The target is UPF0297 protein JR334_04870: MPEEFESTMQFSSEELQEEKVREVIKQVFEALEEKGYSPANQLVGYLLSGDPAYITSYNNARTIISTLERDEIVKVLLNSYLRTKTASE

The starting antibody Fv, with VH and VL each numbered sequentially: VH: QVQLVQSGAEVKKPGASVKVSCKAFGYTFTDHYIHWVRQAPGQGLEWVGWILPGSGETRYAQKFQGRVTMTRDTSISTAYMELSRLRSDDTAVYYCARQNLKYGLALDSWGQGTMVTVSS VL: DIQMTQSPSSVSASVGDRVTIACQASQYVAFFVNWYQQRPGKAPQLLIYAASNLLSGVPSRFSGSGSGTDFTLTINSLQPEDFATYYCQQELYSPFTFGGGTKLEIK

Modelled complex:
């Protein structure tokens, strides 16, 4: 069966998950920053240990980051970094 | 000014329980983990566990699991540590300490300590 | 549990000396090591967090370094008030273990 080749803004399930991860990480980073914490160090501690004590409860940041698996977060971060570094524009 | 004030010294017999209190001043009690750390006479520091006062969530070192209970009363900004089935090697100064996320999981403010002596 | 091995267990030094205290973790802990000072009869006090960051109000003669498994605390130009016991602590993996301590005695 031929597929519809419409060039619409259609998201794959992988792209939807990546956008969810980006939005969660942005919200968590902003919550940590607003409280005057060190977001990168706190997120590294969380990603290495799995300990939610590294994430503030402010603005539900601890709750929303727990909706993601840490390996999925790492994968999205790596892809975002590598696409930026290797995208010759 | 951040301050943690602990209850006074306790003398207990083996098999009894002790409950130490830690009243917090000068910050939002519910926003910061409270850790408990003990120090036997002439010895080093040993981590017992933590409580997050906002949720009541706890974590204990495996060594104390089943004997320690950490609680809090948020209406009076006070954390508690109860240790049961006491033994002579539980004789120690018990500290409460505040975790400040500004410094990761580091403990930036400590109570004065509570001496618990267990003797037969 | 991660063991934190401090050395030396004690050191005797003079005012003005430089003292270095070592701390070794039994497993990789990145930069998640803290240093505490405990004066006789007092509660510990945080000096350094995340291996190398001085807490506000800590004199600049204190410094920390290291990552992974090997960490050091250095006191430059030792002062009489530095007589204390020093503890390292890893915070990355529960239980959050402390080193055995280093007692610094001033001659």
């Amino acid at each position: 069966m031929p597929e519809e080749f419409e060039s619409t803004m259609q998201f794959s399930s992988e792209e939807l998950q990546e956008e969810k991860v980006r939005e969660v990480i942005k919200q968590v980073f902003e919550a940590l920053e607003e409280k005057g914490y060190s977001p990168a160090n706190q997120l590294v501690g969380y990603l290495l240990s799995g300990d939610p004590a590294y994430i503030t409860s402010y603005n539900n940041a601890r709750t929303i980051i727990s909706t993601l698996e840490r390996d999925e977060i790492v994968k999205v971060l790596l892809n975002s970094y590598l696409r930026t570094k290797t995208a010759s524009e | 000014q951040v301050q943690l004030v602990q209850s006074g010294a306790e003398v207990k017999k083996p098999g009894a329980s002790v409950k130490v209190s830690c009243k917090a001043f000068g910050y939002t009690f519910t926003d910061h983990y409270i850790h408990w750390v003990r120090q036997a006479p002439g010895q080093g520091l040993e981590w017992v566990g933590w409580i997050l006062p906002g949720s009541g969530e706890t974590r204990y070192a495996q060594k104390f699991q089943g004997r320690v209970t950490m609680t809090r009363d948020t209406s009076i900004s006070t954390a508690y540590m109860e240790l049961s089935r006491l033994r002579s090697d539980d004789t120690a100064v018990y500290y409460c300490a505040r975790q400040n996320l500004k410094y990761g999981l580091a403990l930036d403010s400590w109570g004065q300590g509570t001496m618990v002596t267990v003797s037969s | 549990d991660i063991q934190m091995t401090q050395s030396p267990s004690s050191v005797s030094a003079s005012v003005g000396d430089r003292v270095t205290i070592a701390c070794q973790a039994s497993q990789y802990v990145a930069f998640f090591v803290n240093w505490y000072q405990q004066r006789p009869g007092k509660a510990p006090q945080l000096l350094i967090y995340a291996a190398s960051n001085l807490l506000s109000g800590v004199p600049s003669r204190f410094s920390g370094s290291g990552s992974g498994t090997d960490f050091t605390l250095t006191i430059n130009s030792l002062q009489p008030e530095d007589f204390a016991t020093y503890y390292c602590q890893q915070e990355l993996y529960s239980p959050f273990t402390f080193g055995g301590g280093t007692k610094l005695e001033i001659k």

All structures and binding effects described here are computed predictions rather than measurements.

## Mutant 1: VL 31 and 93

The first mutant changes F to M at VL position 31 and Y to T at VL position 93. Should these edits be adopted, the target is predicted to be held more weakly. VL F31 lies against target N41 and V44, whereas methionine only grazes N41, and VL T93 loses the tyrosine's contact with target S49. One or both rings probably supply useful packing. The starting design remains the reference, the best design so far.

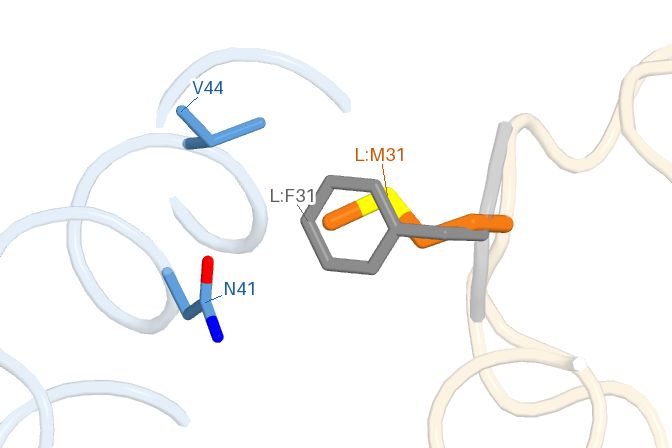
F to M at VL position 31, with the old side chain in gray, the new one in orange, and target N41 and V44 in blue. Dashes in these pictures mark polar contacts in a single prediction; some don't hold up in repeat predictions, and the text doesn't count them.

## Mutant 2: VH 33 and VL 93

For Y to N at VH position 33 with Y to L at VL position 93, predicted affinity declines from the reference. VH N33 trades packing against target A53 and R62 for a hydrogen bond to R62, while VL L93 only brushes target L48 and S49. New contacts from VH W50 to target D51 and P52 apparently fail to compensate.

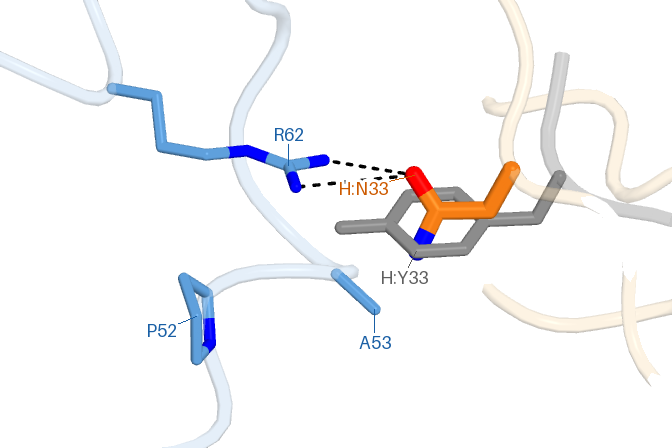
Y to N at VH position 33, beside target P52, A53 and R62.

## Mutant 3: VH 99 and VL 93

With Q to M at VH position 99 and Y to F at VL position 93, the modelled Fv appears to bind more tightly. Neither position changes partners: VH 99 skims target A53, and the VL 93 ring rests on target S49. Elsewhere, VH Y33 gains a hydrogen bond to target R62, and VH W50 replaces VH L105 against A53. This comparison cannot separate the edits, and both enter the reference.

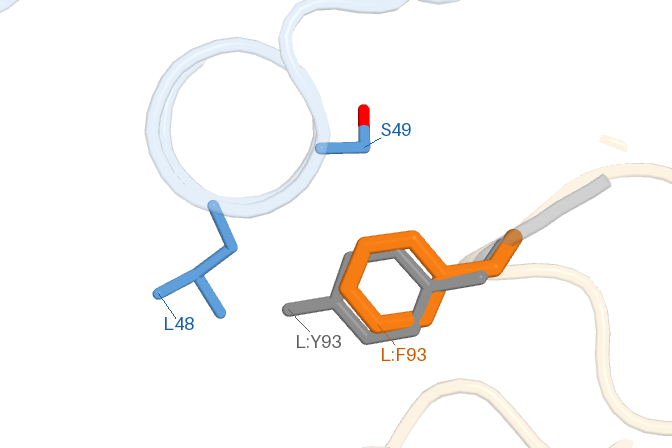
Y to F at VL position 93, beside target L48 and S49.

## Mutant 4: VH 102 and VL 52

Set against the reference, K to A at VH position 102 with S to D at VL position 52 gives about the same computed binding. VH A102 settles against target Y37, where lysine only grazed G36 and Y37, and VL 52 has no lasting target contact in either form. Neither edit is kept.

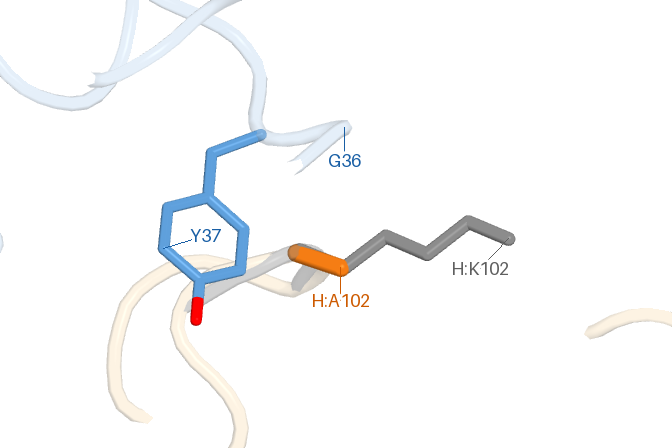
K to A at VH position 102, near target G36 and Y37.

## Mutant 5: VH 50 and 104

Should W to M at VH position 50 and G to T at VH position 104 be adopted, a tighter hold on the target is expected. VH M50 makes less contact with target A53 than tryptophan did, and VH T104 keeps glycine's backbone hydrogen bond to target Q42. These contacts do not explain the gain, although threonine might stiffen CDR-H3. Both edits are carried forward.

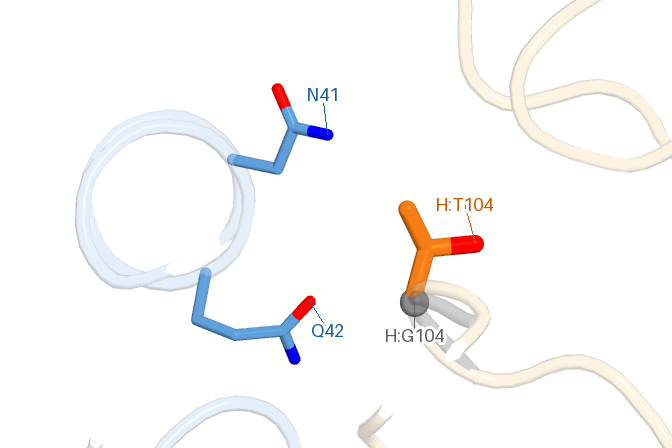
G to T at VH position 104, beside target N41 and Q42.

## Mutant 6: VH 59 and 105

For R to N at VH position 59 with L to I at VH position 105, predicted affinity falls far below the reference. Before the edits, VH R59 forms a salt bridge with target D51 and VH L105 lies against target Y54. Losing the charge pair is a plausible cause, but the mutant cannot be placed reliably on the target, so its contacts are unknown.

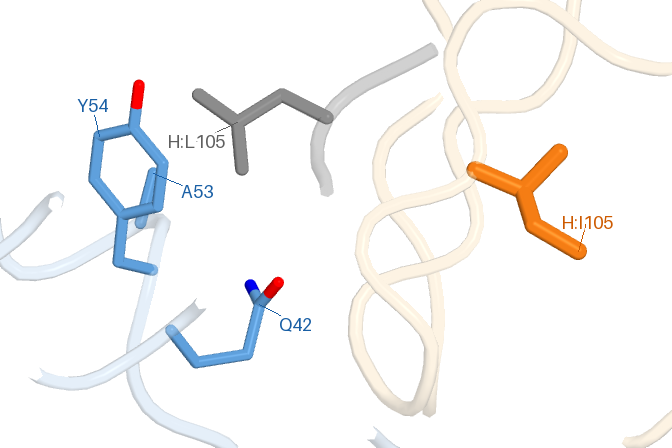
L to I at VH position 105, overlaid on the earlier design's pose, with target Q42, A53 and Y54.

## Mutant 7: VH 57 and VL 31

With E to W at VH position 57 and F to L at VL position 31, the Fv is predicted to bind far less tightly. The edits remove a carboxylate paired with target R62 and a ring covering target N41 and V44. Either loss could matter, but the modelled complex is too uncertain to show what replaces them.

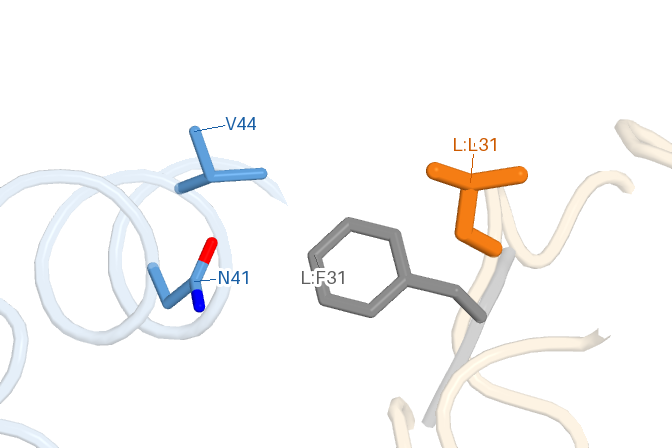
F to L at VL position 31, with target N41 and V44.

## Mutant 8: VH 99

Relative to the reference, the reversal M to Q at VH position 99 is roughly equivalent in computed binding. Both side chains make only glancing contact with target A53. This suggests that VL F93 supplied the gain in mutant 3, although the surrounding sequence has since changed. The reference keeps VH M99.

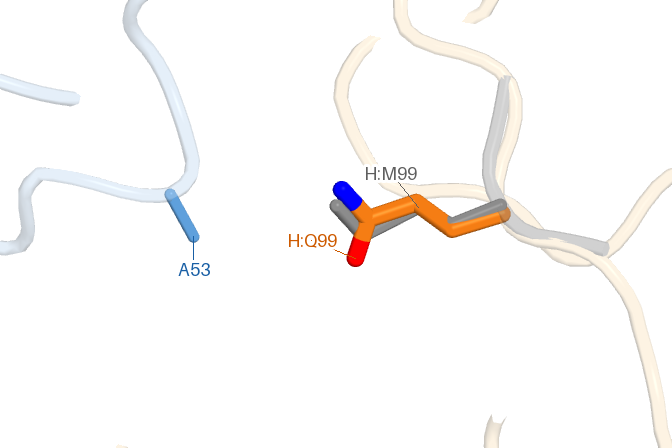
M to Q at VH position 99, near target A53.

## Mutant 9: VH 101 and VL 92

Should L to E at VH position 101 and L to V at VL position 92 be adopted, the predicted hold becomes far weaker. VH L101 touches target Y37, Y54 and T56, of which glutamate retains only Y37. VL V92 keeps target L48 but loses S49. VL F32 gains contact with L48, while VH Y33 loses its hydrogen bond to target R62. A charge among aromatic rings and a shorter hydrophobic side chain may both be costly.

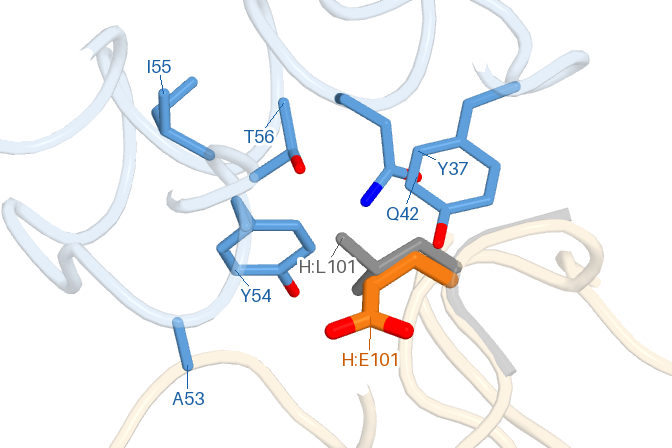
L to E at VH position 101, among target Y37, Y54 and T56.

## Mutant 10: VL 92 and 94

For L to H at VL position 92 with S to N at VL position 94, computed affinity drops below the reference. VL H92 preserves packing against target L48 and S49 and adds a hydrogen bond to target Y54. VL N94 brushes target D51, where serine had no stable partner. The new bond may not repay the cost of burying a more polar side chain.

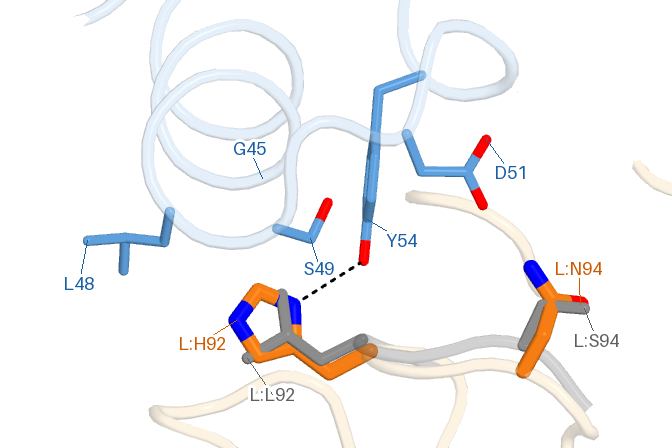
L to H at VL position 92 and S to N at VL position 94, with target L48, S49, D51 and Y54.

## Mutant 11: VL 92 and 94 again

With L to Y at VL position 92 and S to G at VL position 94, the modelled Fv appears to bind less tightly. VL Y92 still meets target L48 and S49 and hydrogen-bonds to the L48 backbone. VH H32 and T104 gain contacts with target Y37 and N41, respectively, but VL F93 leaves S49. Tyrosine may crowd its neighbour, or glycine may loosen CDR-L3.

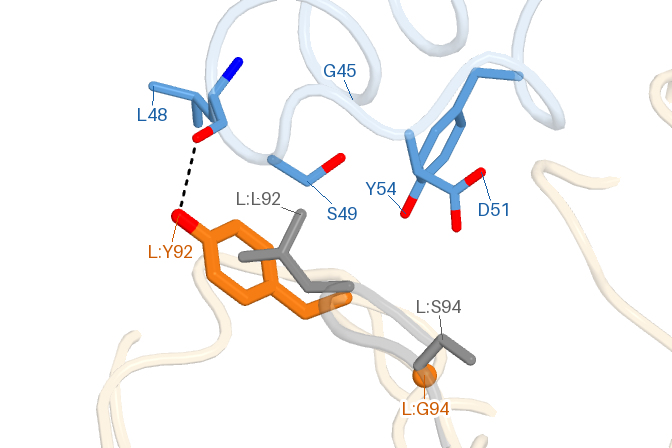
L to Y at VL position 92 and S to G at VL position 94, with target L48, S49 and Y54.

## Mutant 12: VH 101 and 105

Compared with the reference, L to F at VH position 101 with L to Y at VH position 105 is far worse in predicted binding. Both rings keep the leucines' partners and reach target Q42, while VH Y105 also touches target G45 and hydrogen-bonds to the backbones of target Q42 and Y54. However, VH T104 exchanges its backbone bond to Q42 for a bond to target N41, and VL L92 loses target S49 while gaining a bond to Y54. The added bulk seems to displace existing interactions.

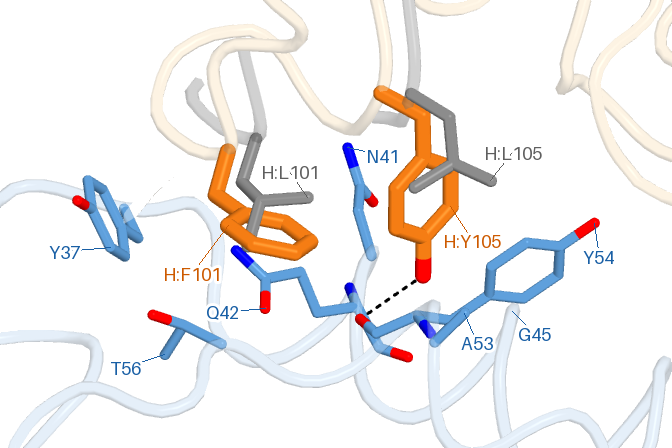
L to F at VH position 101 and L to Y at VH position 105, with target Y37, Q42, G45 and Y54.

## Mutant 13: VH 101

Should L to F at VH position 101 be adopted alone, the target is expected to be held more weakly. The ring adds target Q42 and I55 to leucine's partners, and VH H32 meets target Y37, yet the VH T104 backbone bond to Q42 again disappears. Phenylalanine is probably too large here. The steeper decline of mutant 12 suggests a further cost from VH Y105.

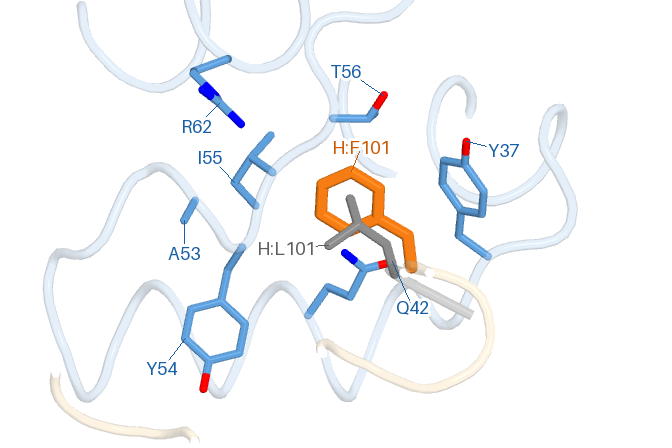
L to F at VH position 101, among target Y37, Q42, Y54, I55 and T56.

## Mutant 14: VH 105

For L to K at VH position 105, predicted affinity improves on the reference. Lysine keeps the contact with target Y54, adds target A53 and forms a salt bridge with target D51. Its methylene chain can plausibly stand in for leucine while its amine reaches the acid. VL E91 gains packing and a hydrogen bond with Y54, and VL L92 meets target G45, although VH Y33 loses its bond to target R62. This mutant becomes the reference.

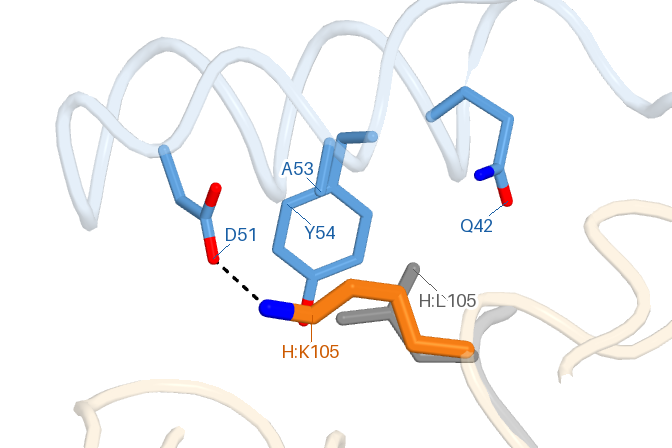
L to K at VH position 105, beside target D51, A53 and Y54.

## Mutant 15: VH 33 and 105

With Y to F at VH position 33 and K to E at VH position 105, the modelled Fv binds far less tightly. VH F33 still rests on target A53, but VH E105 loses A53 and the salt bridge to target D51, keeping only target Y54. VL E91 and L92 also lose contacts with Y54. Repulsion from D51 is a likely cause, and a salt bridge gained between VH E57 and target R62 appears insufficient to offset it.

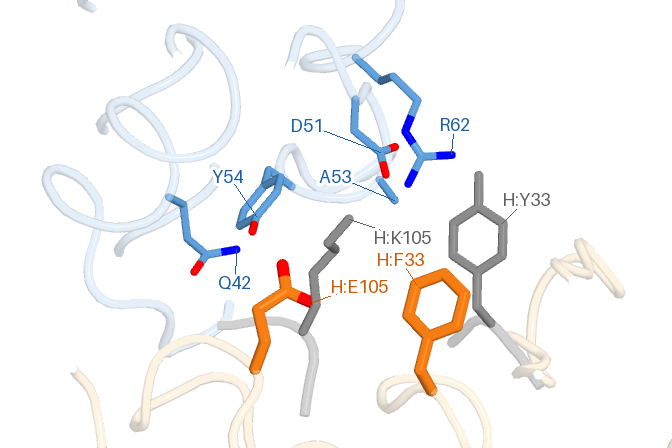
K to E at VH position 105 and Y to F at VH position 33, with target D51, A53, Y54 and R62.

## Mutant 16: VH 32 and 99

Against the reference, H to V at VH position 32 with M to W at VH position 99 gives far poorer computed binding. VH V32 loses a faint contact with target Y37, while VH W99 presses on target A53, which methionine only skimmed. VH L101 gains a backbone bond with Y37 but leaves target Y54 and T56, and VH K102 leaves Y37. Tryptophan may push CDR-H3 out of place, outweighing new bonds from VH Y33 and E57 to target R62.

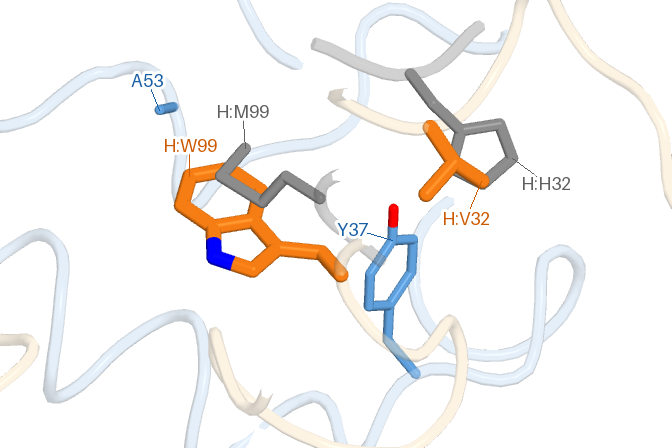
M to W at VH position 99 and H to V at VH position 32, near target Y37 and A53.

## Mutant 17: VH 104

Should T to N at VH position 104 be adopted, a weaker hold is predicted. VH N104 still hydrogen-bonds to target Q42, but no longer through its backbone, and VH L101 now supplies a backbone bond to that residue. The packing of VH K105 shifts from target A53 to D51. The loop seems to sit less favorably, and threonine is retained.

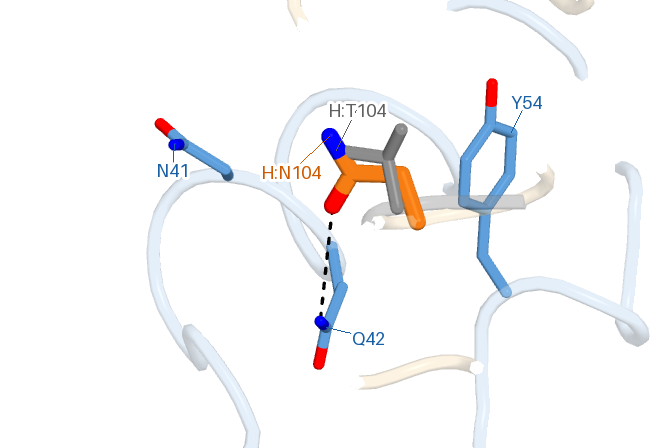
T to N at VH position 104, beside target N41, Q42 and Y54.

## The resulting design

The best design is mutant 14, which is predicted to bind far more tightly than the starting Fv. Its VH carries W to M at position 50, Q to M at position 99, G to T at position 104 and L to K at position 105, and its VL carries Y to F at position 93.

Its sequence is: VH: QVQLVQSGAEVKKPGASVKVSCKAFGYTFTDHYIHWVRQAPGQGLEWVGMILPGSGETRYAQKFQGRVTMTRDTSISTAYMELSRLRSDDTAVYYCARMNLKYTKALDSWGQGTMVTVSS VL: DIQMTQSPSSVSASVGDRVTIACQASQYVAFFVNWYQQRPGKAPQLLIYAASNLLSGVPSRFSGSGSGTDFTLTINSLQPEDFATYYCQQELFSPFTFGGGTKLEIK

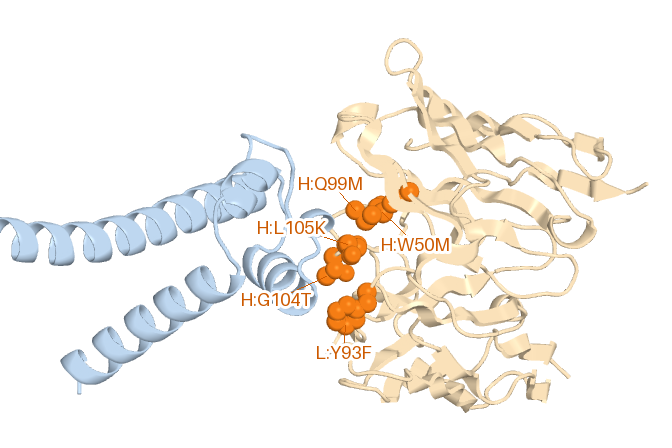
The whole final complex, with the target in pale blue, the binder in pale orange and side chains that differ from the start as orange spheres.

The predictions favor a binder that surrounds target Y54 with close packing and offers positive charge to target D51. VH K105 does both, and VH R59 supplies a second salt bridge to D51. Leucine is preferred at VH 101, against target Y37, Y54 and T56, and threonine suits VH 104, whose backbone bonds to target Q42. VH Y33 covers target A53, and VH D31, which no mutant tests, pairs with target K35.

In VL, the favored design lays hydrophobic side chains along the target helix from N41 to S49, with phenylalanine at positions 31 and 93 and leucine at position 92, although the evidence for these comes from paired edits. VL F32 and E91, both untested, complete the enclosure of target Y54.

The predictions disfavor phenylalanine at VH 101 and asparagine at VH 104. Less directly, they argue against acidic residues at VH 101 or 105, large rings at VH 99 or 105, and removal of the charges at VH 57 or 59. Additional contacts are not enough when they displace existing ones, and the favored side chains are those that fit their sites while leaving neighbouring interactions largely intact.